Interviewer: Which surface of the target does this antibody Fv cover?

Designer: It covers part of a helix, the following loop and neighbouring strands of the bacterial hydrogenase maturation factor HypA. All structures and binding effects here are computed, not measured.

Interviewer: The target sequence is: MHEMSITRSIVETVEKEMDRAELTRLDKVRIRVGELTAVEPDVLRFCFETTIKGTRLEGAALDIEEVPLTGRCKDCGNSFRITAFESLCPKCKCTRIERTGGTELDIQSIEAY

The starting Fv is: VH: EVQLVESGGGLIQPGGSLRLSCAASGFTLSDYDMSWVRQAPGKGLEWVSVIAGEIAKVYADSVKGRFTISRDNSKNTLYLQMSSLRAEDTAVYYCARGIDGALDYWGQGTMVTVSS VL: DIQMTQSPFTLSASVGDRVTITCRASQSIGNKFNWYQQKPGKAPKLLIYAASKLQSGVPSRFSGSESGTDFTLTISSLQPEDFATYYCQQSYIRRSTFGQGTKVEIK

This is the structural model for those sequences.
């Protein structure tokens, strides 16, 4: 359900971008999926393969980059992975953390012919 | 004034990897199709790759699976990541700006030599 | 893929000559066709785009024309700075291709 809705959005966007760039065959879609999205990569791949069957996109690969939940300490600049239960800088123990990754759900690129 | 400056070329062994950079100035790189074109010594021009629109990448068959075109909009810079290099990849590599497929501005090129 | 067959490979000419270079596409490409000039040790320079339109700063002695899949670059009166190699390019599909080049040499 959730992954199928995301898949339909991906396919629609890819087809629009292919038409705008005057491309006719899709080799690969590369997407980023953040940890906070709770998207299951294997489910998303299955939804994609099912949705593109019988279309001009058939046979294209879905390449999923999983992006961990990360932050940067505003006091010392240290970059680290954020756990769900703690938001402390592991280096200086401050609580002033800027989130730097983990919410991505976007198309990074397509390879087409 | 529009300028494109390639860098990162050099001598590399077969099977090696190299990343070329193309720094753009005088225009916003993401507003244009950006291409790599190469020229082997004493030979003609060969189109290598283009990044078109926001996300579309197209490659020549000779480099597909080995080369990756990309850009960093915050640095206004185009890249070509080359891997599994072969002797036949030896060439001057140009970056070029495209309007409707016509390449209206070119850099001066950077030389890549693949030799054992 | 679309092949671009350029002729001649080499052309000897004198200053003042009318020079004609031809390029044939292996299929119909409309006006998605461009001409470039390259001097030794320099990057190519766009001369003609959309088959017949002169790029800004290019002298009016250069012209382009098309007939079906045949494209022609003409230099009406060759100047000393025009001795160079000329390339055609199709831009009909994103997987672009160039002709092999025509070297225009001093006679």
């Amino acid at each position: 359900m959730h992954e199928m809705s995301i898949t339909r959005s991906i396919v629609e966007t890819v087809e629009k971008e292919m038409d705008r760039a005057e491309l006719t065959r899709l080799d690969k879609v590369r997407i980023r999926v953040g940890e906070l999205t709770a998207v299951e990569p294997d489910v998303l791949r299955f939804c994609f393969e099912t949705t593109i069957k019988g279309t001009r996109l058939e046979g294209a690969a879905l390449d999923i980059e999983e992006v961990p939940l990360t932050g940067r300490c505003k006091d010392c600049g240290n970059s680290f992975r954020i756990t769900a239960f703690e938001s402390l800088c592991p280096k200086c123990k401050c609580t002033r953390i800027e989130r730097t990754g983990g919410t991505e759900l976007d198309i990074q690129s397509i390879e087409a012919y | 004034e529009v300028q494109l400056v390639e860098s990162g070329g050099g001598l590399i062994q077969p099977g090696g990897s190299l990343r070329l950079s193309c720094a753009a100035s005088g225009f916003t790189l993401s507003d244009y199709d950006m291409s790599w074109v190469r020229q082997a010594p004493g030979k003609g021009l060969e189109w290598v790759s283009v990044i078109a629109g926001e996300i579309a990448k197209v490659y020549a068959d000779s480099v597909k699976g080995r080369f990756t075109i990309s850009r960093d909009n915050s640095k206004n810079t185009l890249y070509l990541q080359m891997s599994s290099l072969r002797a036949e990849d030896t060439a001057v590599y140009y970056c070029a700006r495209g309007i409707d497929g016509a390449l209206d501005y070119w850099g001066q090129g950077t030389m890549v030599t693949v030799s054992s | 893929d679309i092949q671009m067959t350029q002729s001649p490979f080499t052309l000897s000419a004198s200053v003042g000559d009318r020079v004609t270079i031809t390029c044939r596409a292996s299929q119909s490409i409309g006006n998605k066709f461009n001409w470039y000039q390259q001097k030794p040790g320099k990057a190519p320079k766009l001369l003609i785009y959309a088959a017949s339109k002169l790029q800004s700063g290019v002298p009016s002695r250069f012209s382009g024309s098309e007939s079906g899949t045949d494209f022609t670059l003409t230099i009406s009166s060759l100047q000393p700075e025009d001795f160079a190699t000329y390339y055609c390019q199709q831009s009909y599909i994103r997987r672009s291709t160039f002709g092999q080049g025509t070297k225009v040499e001093i006679k």

How do we tell their residues apart?

Designer: Binder residues carry HC or LC, for heavy or light chain, and unprefixed residues are HypA's. Numbering is sequential along each chain.

Interviewer: HC K57 rests against S109 and makes backbone hydrogen bonds with I110 and A112. What does HC K57->L do?

Designer: Predicted binding improves, and the replacement is kept. Leucine makes the same contacts, so they don't explain the gain. An uncharged, nonpolar side chain may simply suit this strand better.

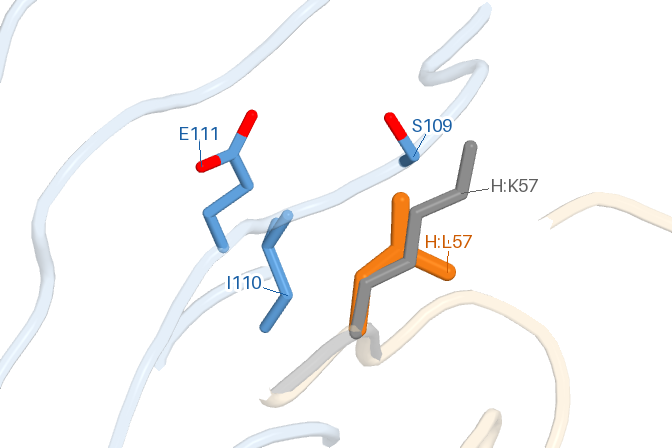
HC K57->L beside S109, I110 and E111, with the old side chain gray, the new one orange and target residues blue. Here and below, any dashes link polar atoms that lie close in one sampled model; the description keeps to bonds found in a majority of the models.

Interviewer: HC E54 lies near the like-charged E17, HC A56 touches I110, and LC R94 touches L23 while hydrogen-bonding to A21's backbone. What about combining HC E54->L, HC A56->D and LC R94->D?

Designer: Predicted binding is greatly reduced against the best design so far, and no reliable pose emerges. Aspartate beside the nonpolar I110 could be costly, but no single replacement can be blamed.

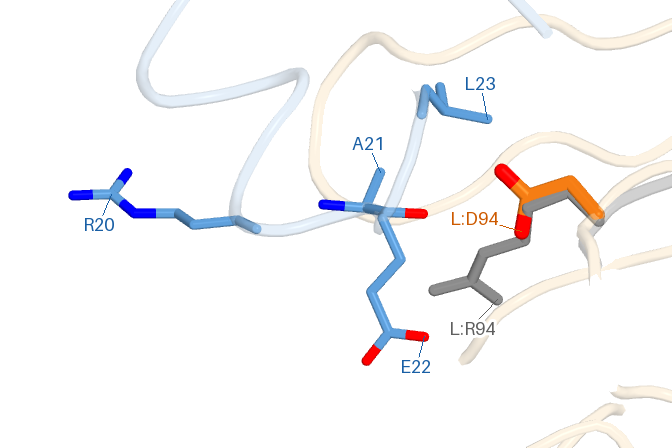
LC R94->D, laid onto the earlier design's pose, near R20, A21, E22 and L23.

Interviewer: HC A52 only grazes A21. How does HC A52->L fare?

Designer: It brings a large improvement in predicted binding and is carried forward. Leucine settles against A21 and L23, probably filling nonpolar space that alanine leaves open. Elsewhere, HC K64 gains contact with Y113 and HC I55 loses I107.

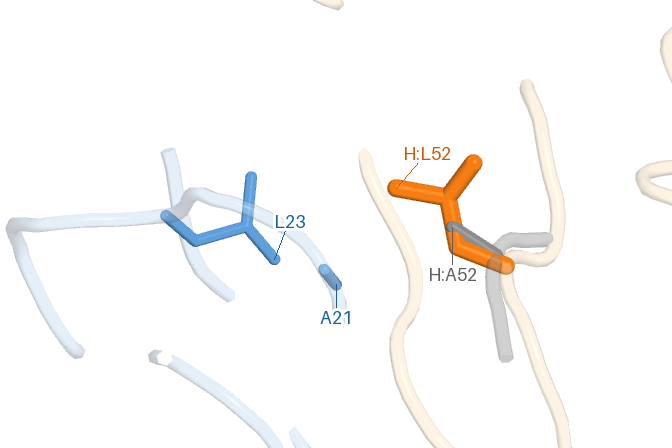
HC A52->L beside A21 and L23.

Interviewer: Now take HC E54->P, HC G98->V and LC R94->Q together. Neither heavy-chain residue has a steady target contact, while LC R94 still meets A21 and L23.

Designer: Predicted binding is improved, making this the best design so far. HC P54 lies against E17, HC V98 has no steady contact, LC Q94 preserves arginine's contacts, and HC I55 regains I107. Proline may stiffen the CDR-H2 loop while removing an acid near E17, though this design doesn't isolate its effect.

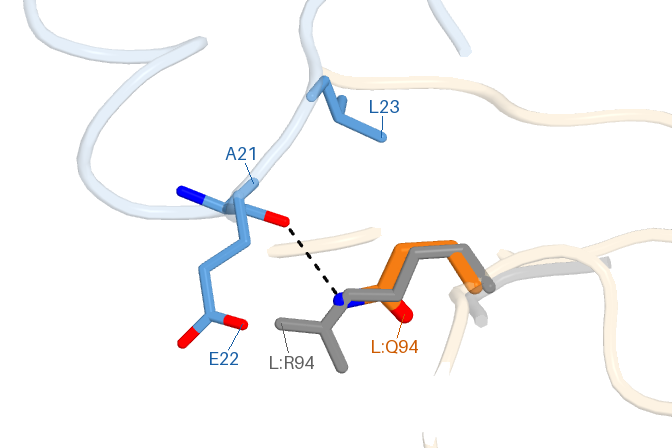
LC R94->Q beside A21, E22 and L23.

Interviewer: HC G53 just brushes R20. What happens with HC G53->W?

Designer: Predicted binding is reduced, so glycine stays. Tryptophan leans on R20, but HC L52 loses A21 and L23, and HC I55 loses S109. The added bulk seems to unseat its neighbours.

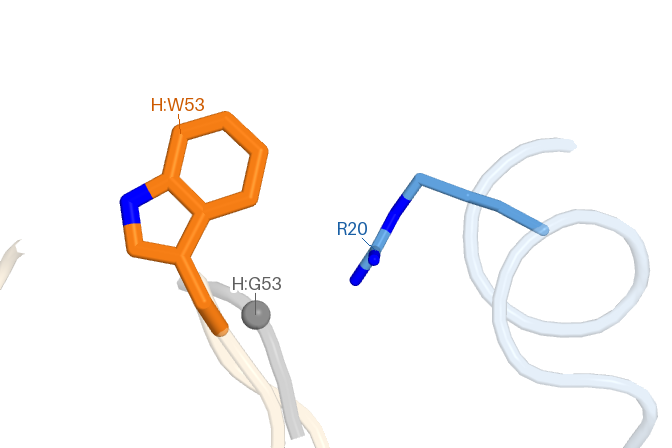
HC G53->W beside R20.

Interviewer: HC L57 touches S109 and pairs with the backbone of I110 and A112. What if it reverts, HC L57->K?

Designer: The reversal reduces predicted binding, and leucine remains. The contacts again don't change, but the preference for leucine now holds in both directions.

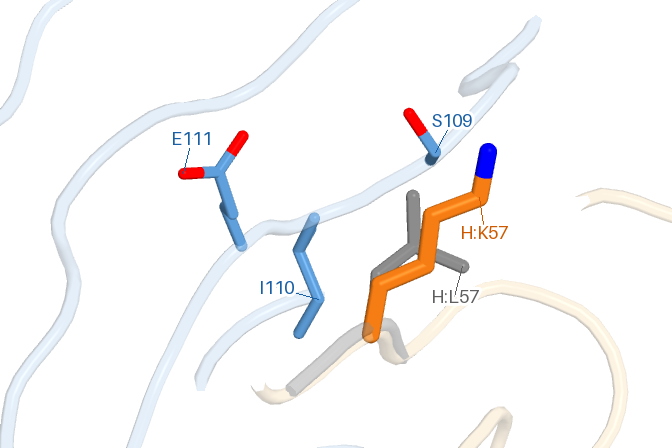
HC L57->K beside S109, I110 and E111.

Interviewer: HC I55 contacts E17 and I107 through I110, bonding to I110 backbone to backbone. And HC I55->F?

Designer: Predicted binding is about the same, so isoleucine is retained. Phenylalanine keeps the backbone bond, adds T13 and gives up Q108, apparently an even trade.

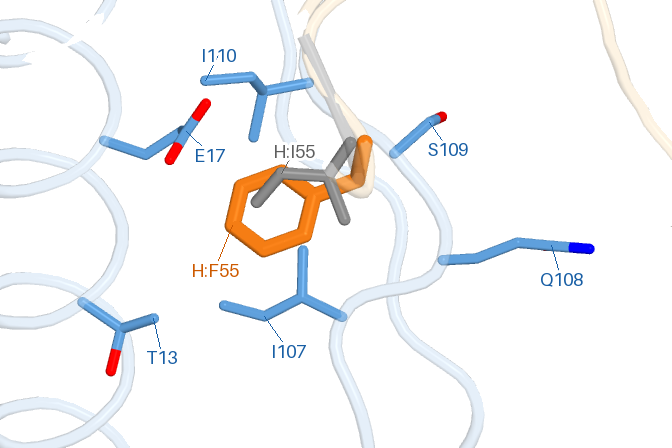
HC I55->F among T13, E17 and I107 through I110.

Interviewer: LC Q94 bonds to A21's backbone and touches L23. What does restoring arginine, LC Q94->R, do?

Designer: It leaves predicted binding essentially unchanged, and glutamine stays. Both residues make the same contacts. This suggests that the earlier combined gain comes from one or both heavy-chain replacements.

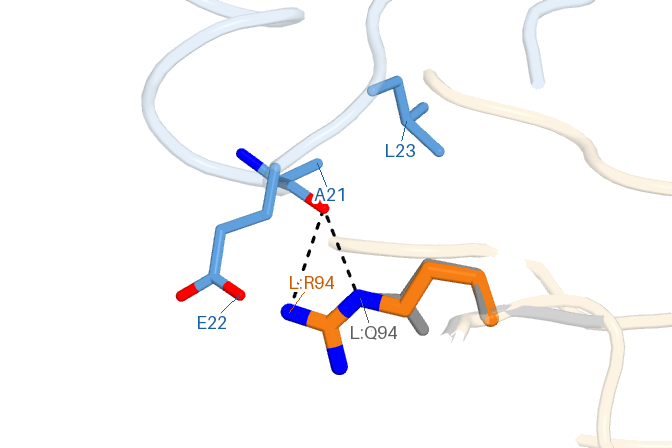
LC Q94->R beside A21, E22 and L23.

Interviewer: Return to HC L57, lying on S109 and bonded to I110 and A112. How about HC L57->V?

Designer: Predicted binding holds level, so leucine is kept. Valine preserves those contacts and also touches E111. Either aliphatic side chain appears to serve here.

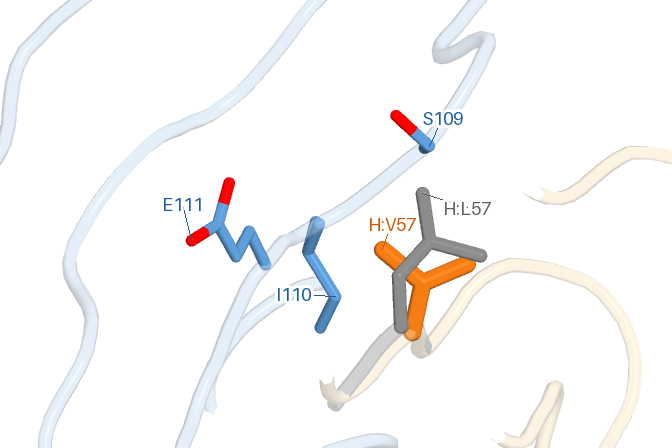
HC L57->V beside S109, I110 and E111.

Interviewer: HC G53 has only that glancing contact with R20. What comes of HC G53->D?

Designer: Reduced predicted binding, and the design is set aside. A backbone hydrogen bond to R20 appears, but HC L52 loses A21 and HC I55 loses S109. As with tryptophan, adding a side chain probably shifts the loop, even though its charge complements arginine.

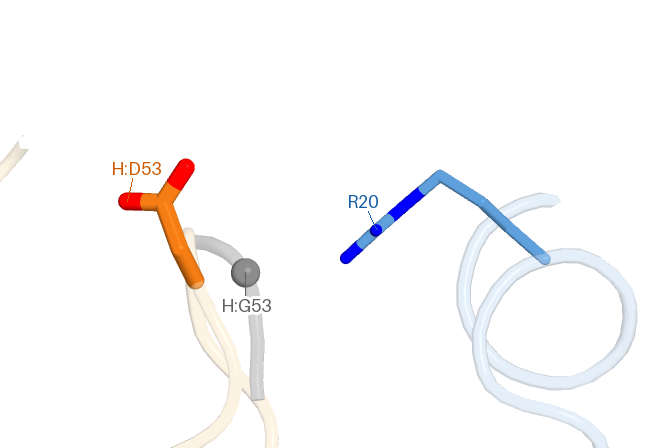
HC G53->D beside R20.

Interviewer: HC Y59 sits against E111. What is the effect of HC Y59->F?

Designer: There is no appreciable change in predicted binding, and tyrosine remains. Phenylalanine still meets E111, so the hydroxyl looks dispensable.

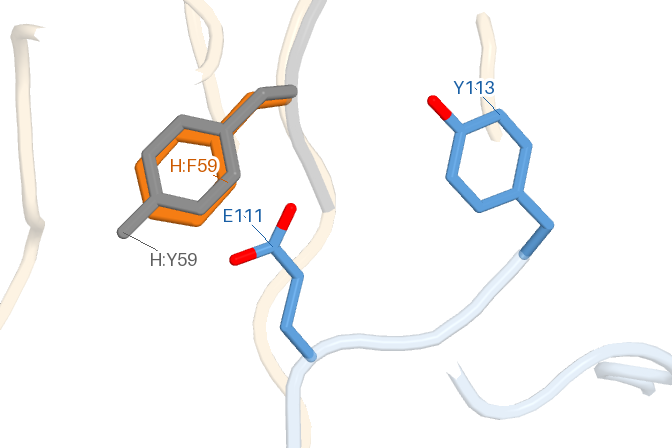
HC Y59->F beside E111 and Y113.

Interviewer: HC L52 contacts A21 and L23, with a backbone hydrogen bond to R20. Where does HC L52->H lead?

Designer: To sharply reduced predicted binding, so leucine stays. Histidine keeps only the A21 contact, and HC V58 loses Y113. A flat, polar ring is probably a poor match for this aliphatic patch.

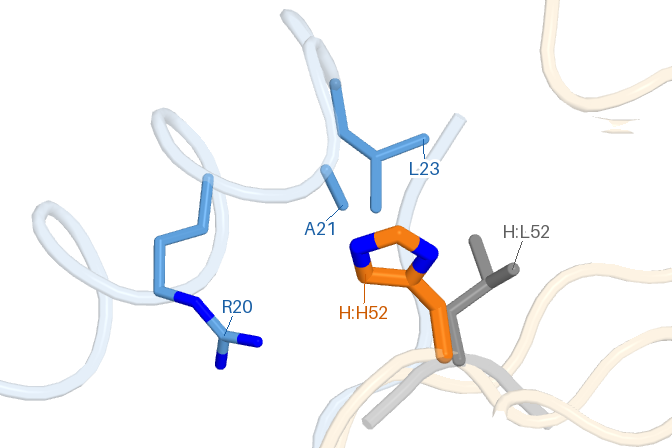
HC L52->H beside R20, A21 and L23.

Interviewer: HC P54 rests on E17. What about HC P54->G?

Designer: That reduces predicted binding, and proline is retained. Glycine makes no steady contact, and HC I55 loses its packing against I107, S109 and I110. Proline's rigid ring likely helps position that neighbour.

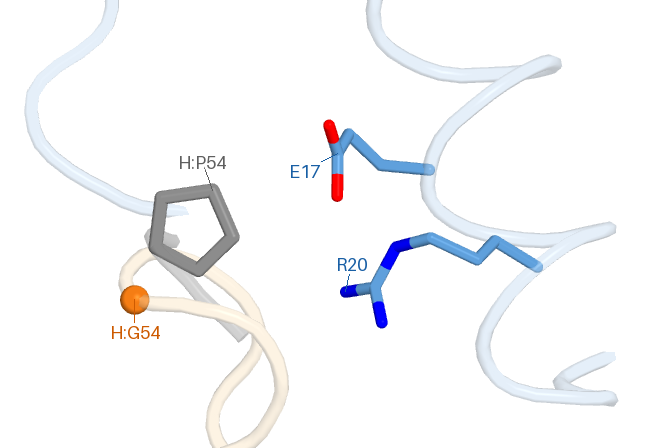
HC P54->G beside E17 and R20.

Interviewer: HC G53 skims R20, HC I55 spans E17 and I107 through I110, and HC L57 meets S109, I110 and A112. How do HC G53->A, HC I55->L and HC L57->Y do together?

Designer: Predicted binding falls far below that of the best design so far, and none is kept. HC A53 gains a backbone hydrogen bond to R20, HC L55 loses Q108, and HC Y57 keeps leucine's contacts. HC L52 loses A21, as with the other replacements of HC G53. That makes alanine a suspect, but the three effects can't be separated.

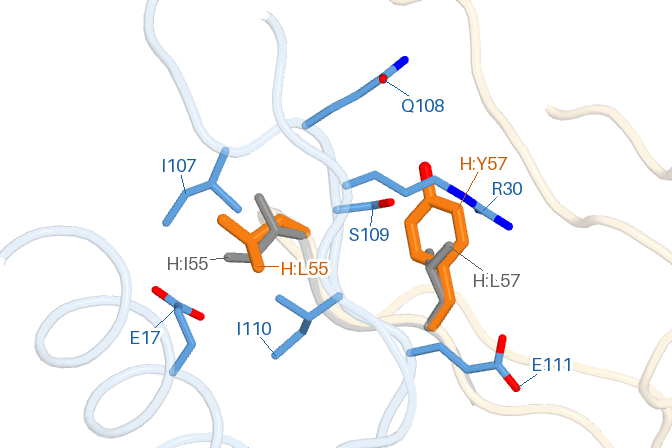
HC I55->L and HC L57->Y near E17, R30 and I107 through E111.

Interviewer: HC V58 touches L23 and Y113. What does HC V58->I give?

Designer: A reduction in predicted binding, so valine stays. Isoleucine touches both residues too, but HC L52 loses L23. The extra carbon may crowd it off their shared partner.

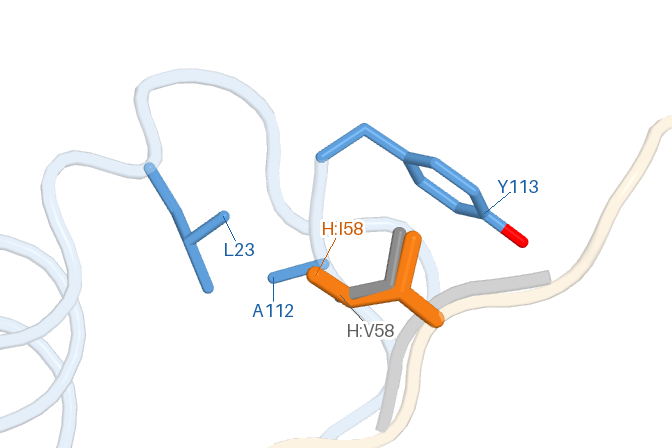
HC V58->I beside L23, A112 and Y113.

Interviewer: And HC I55->V, where isoleucine lies across E17 and I107 through I110?

Designer: Predicted binding is effectively unchanged, and isoleucine remains. Valine reproduces every contact, including the backbone bond to I110. Together with phenylalanine, it suggests that this position accepts nonpolar side chains of several sizes.

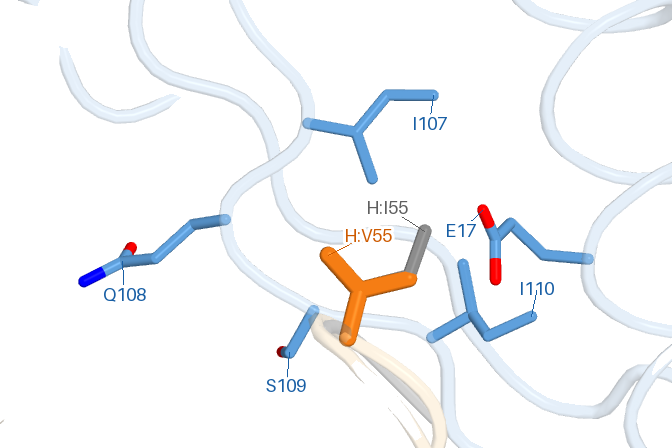
HC I55->V among E17 and I107 through I110.

Interviewer: Which design is best overall?

Designer: The one carrying HC A52->L, HC E54->P, HC K57->L, HC G98->V and LC R94->Q. Its predicted binding is greatly improved over the start, and its interface is modelled with confidence.

Its sequence is: VH: EVQLVESGGGLIQPGGSLRLSCAASGFTLSDYDMSWVRQAPGKGLEWVSVILGPIALVYADSVKGRFTISRDNSKNTLYLQMSSLRAEDTAVYYCARVIDGALDYWGQGTMVTVSS VL: DIQMTQSPFTLSASVGDRVTITCRASQSIGNKFNWYQQKPGKAPKLLIYAASKLQSGVPSRFSGSESGTDFTLTISSLQPEDFATYYCQQSYIQRSTFGQGTKVEIK

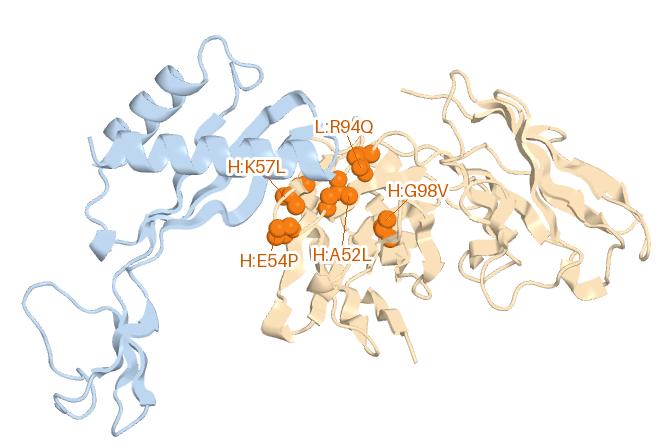
The whole final complex, with HypA pale blue, the binder pale orange and side chains that differ from the start as orange spheres.

Interviewer: So what does this target want from a binder?

Designer: The predictions favor a CDR-H2 that pairs with HypA's strand, through backbone bonds from HC I55 to I110 and from HC L57 to I110 and A112. They favor leucine at HC 52 against A21 and L23, glycine at HC 53, proline at HC 54 against E17, and valine at HC 58 against L23 and Y113. There is more freedom elsewhere. HC 55 takes isoleucine, valine or phenylalanine, HC 57 leucine or valine, HC 59 tyrosine or phenylalanine, and LC 94 glutamine or arginine.

HC A56 on I110, LC R95 on Y113 and a salt bridge from HC K64 to D27 round out the modelled interface, though none is tested alone. The predictions argue against histidine at HC 52, added side chains at HC 53, glycine at HC 54, lysine at HC 57 and extra bulk at HC 58. On this surface, a new contact seems worth little if it displaces HC L52 or HC I55.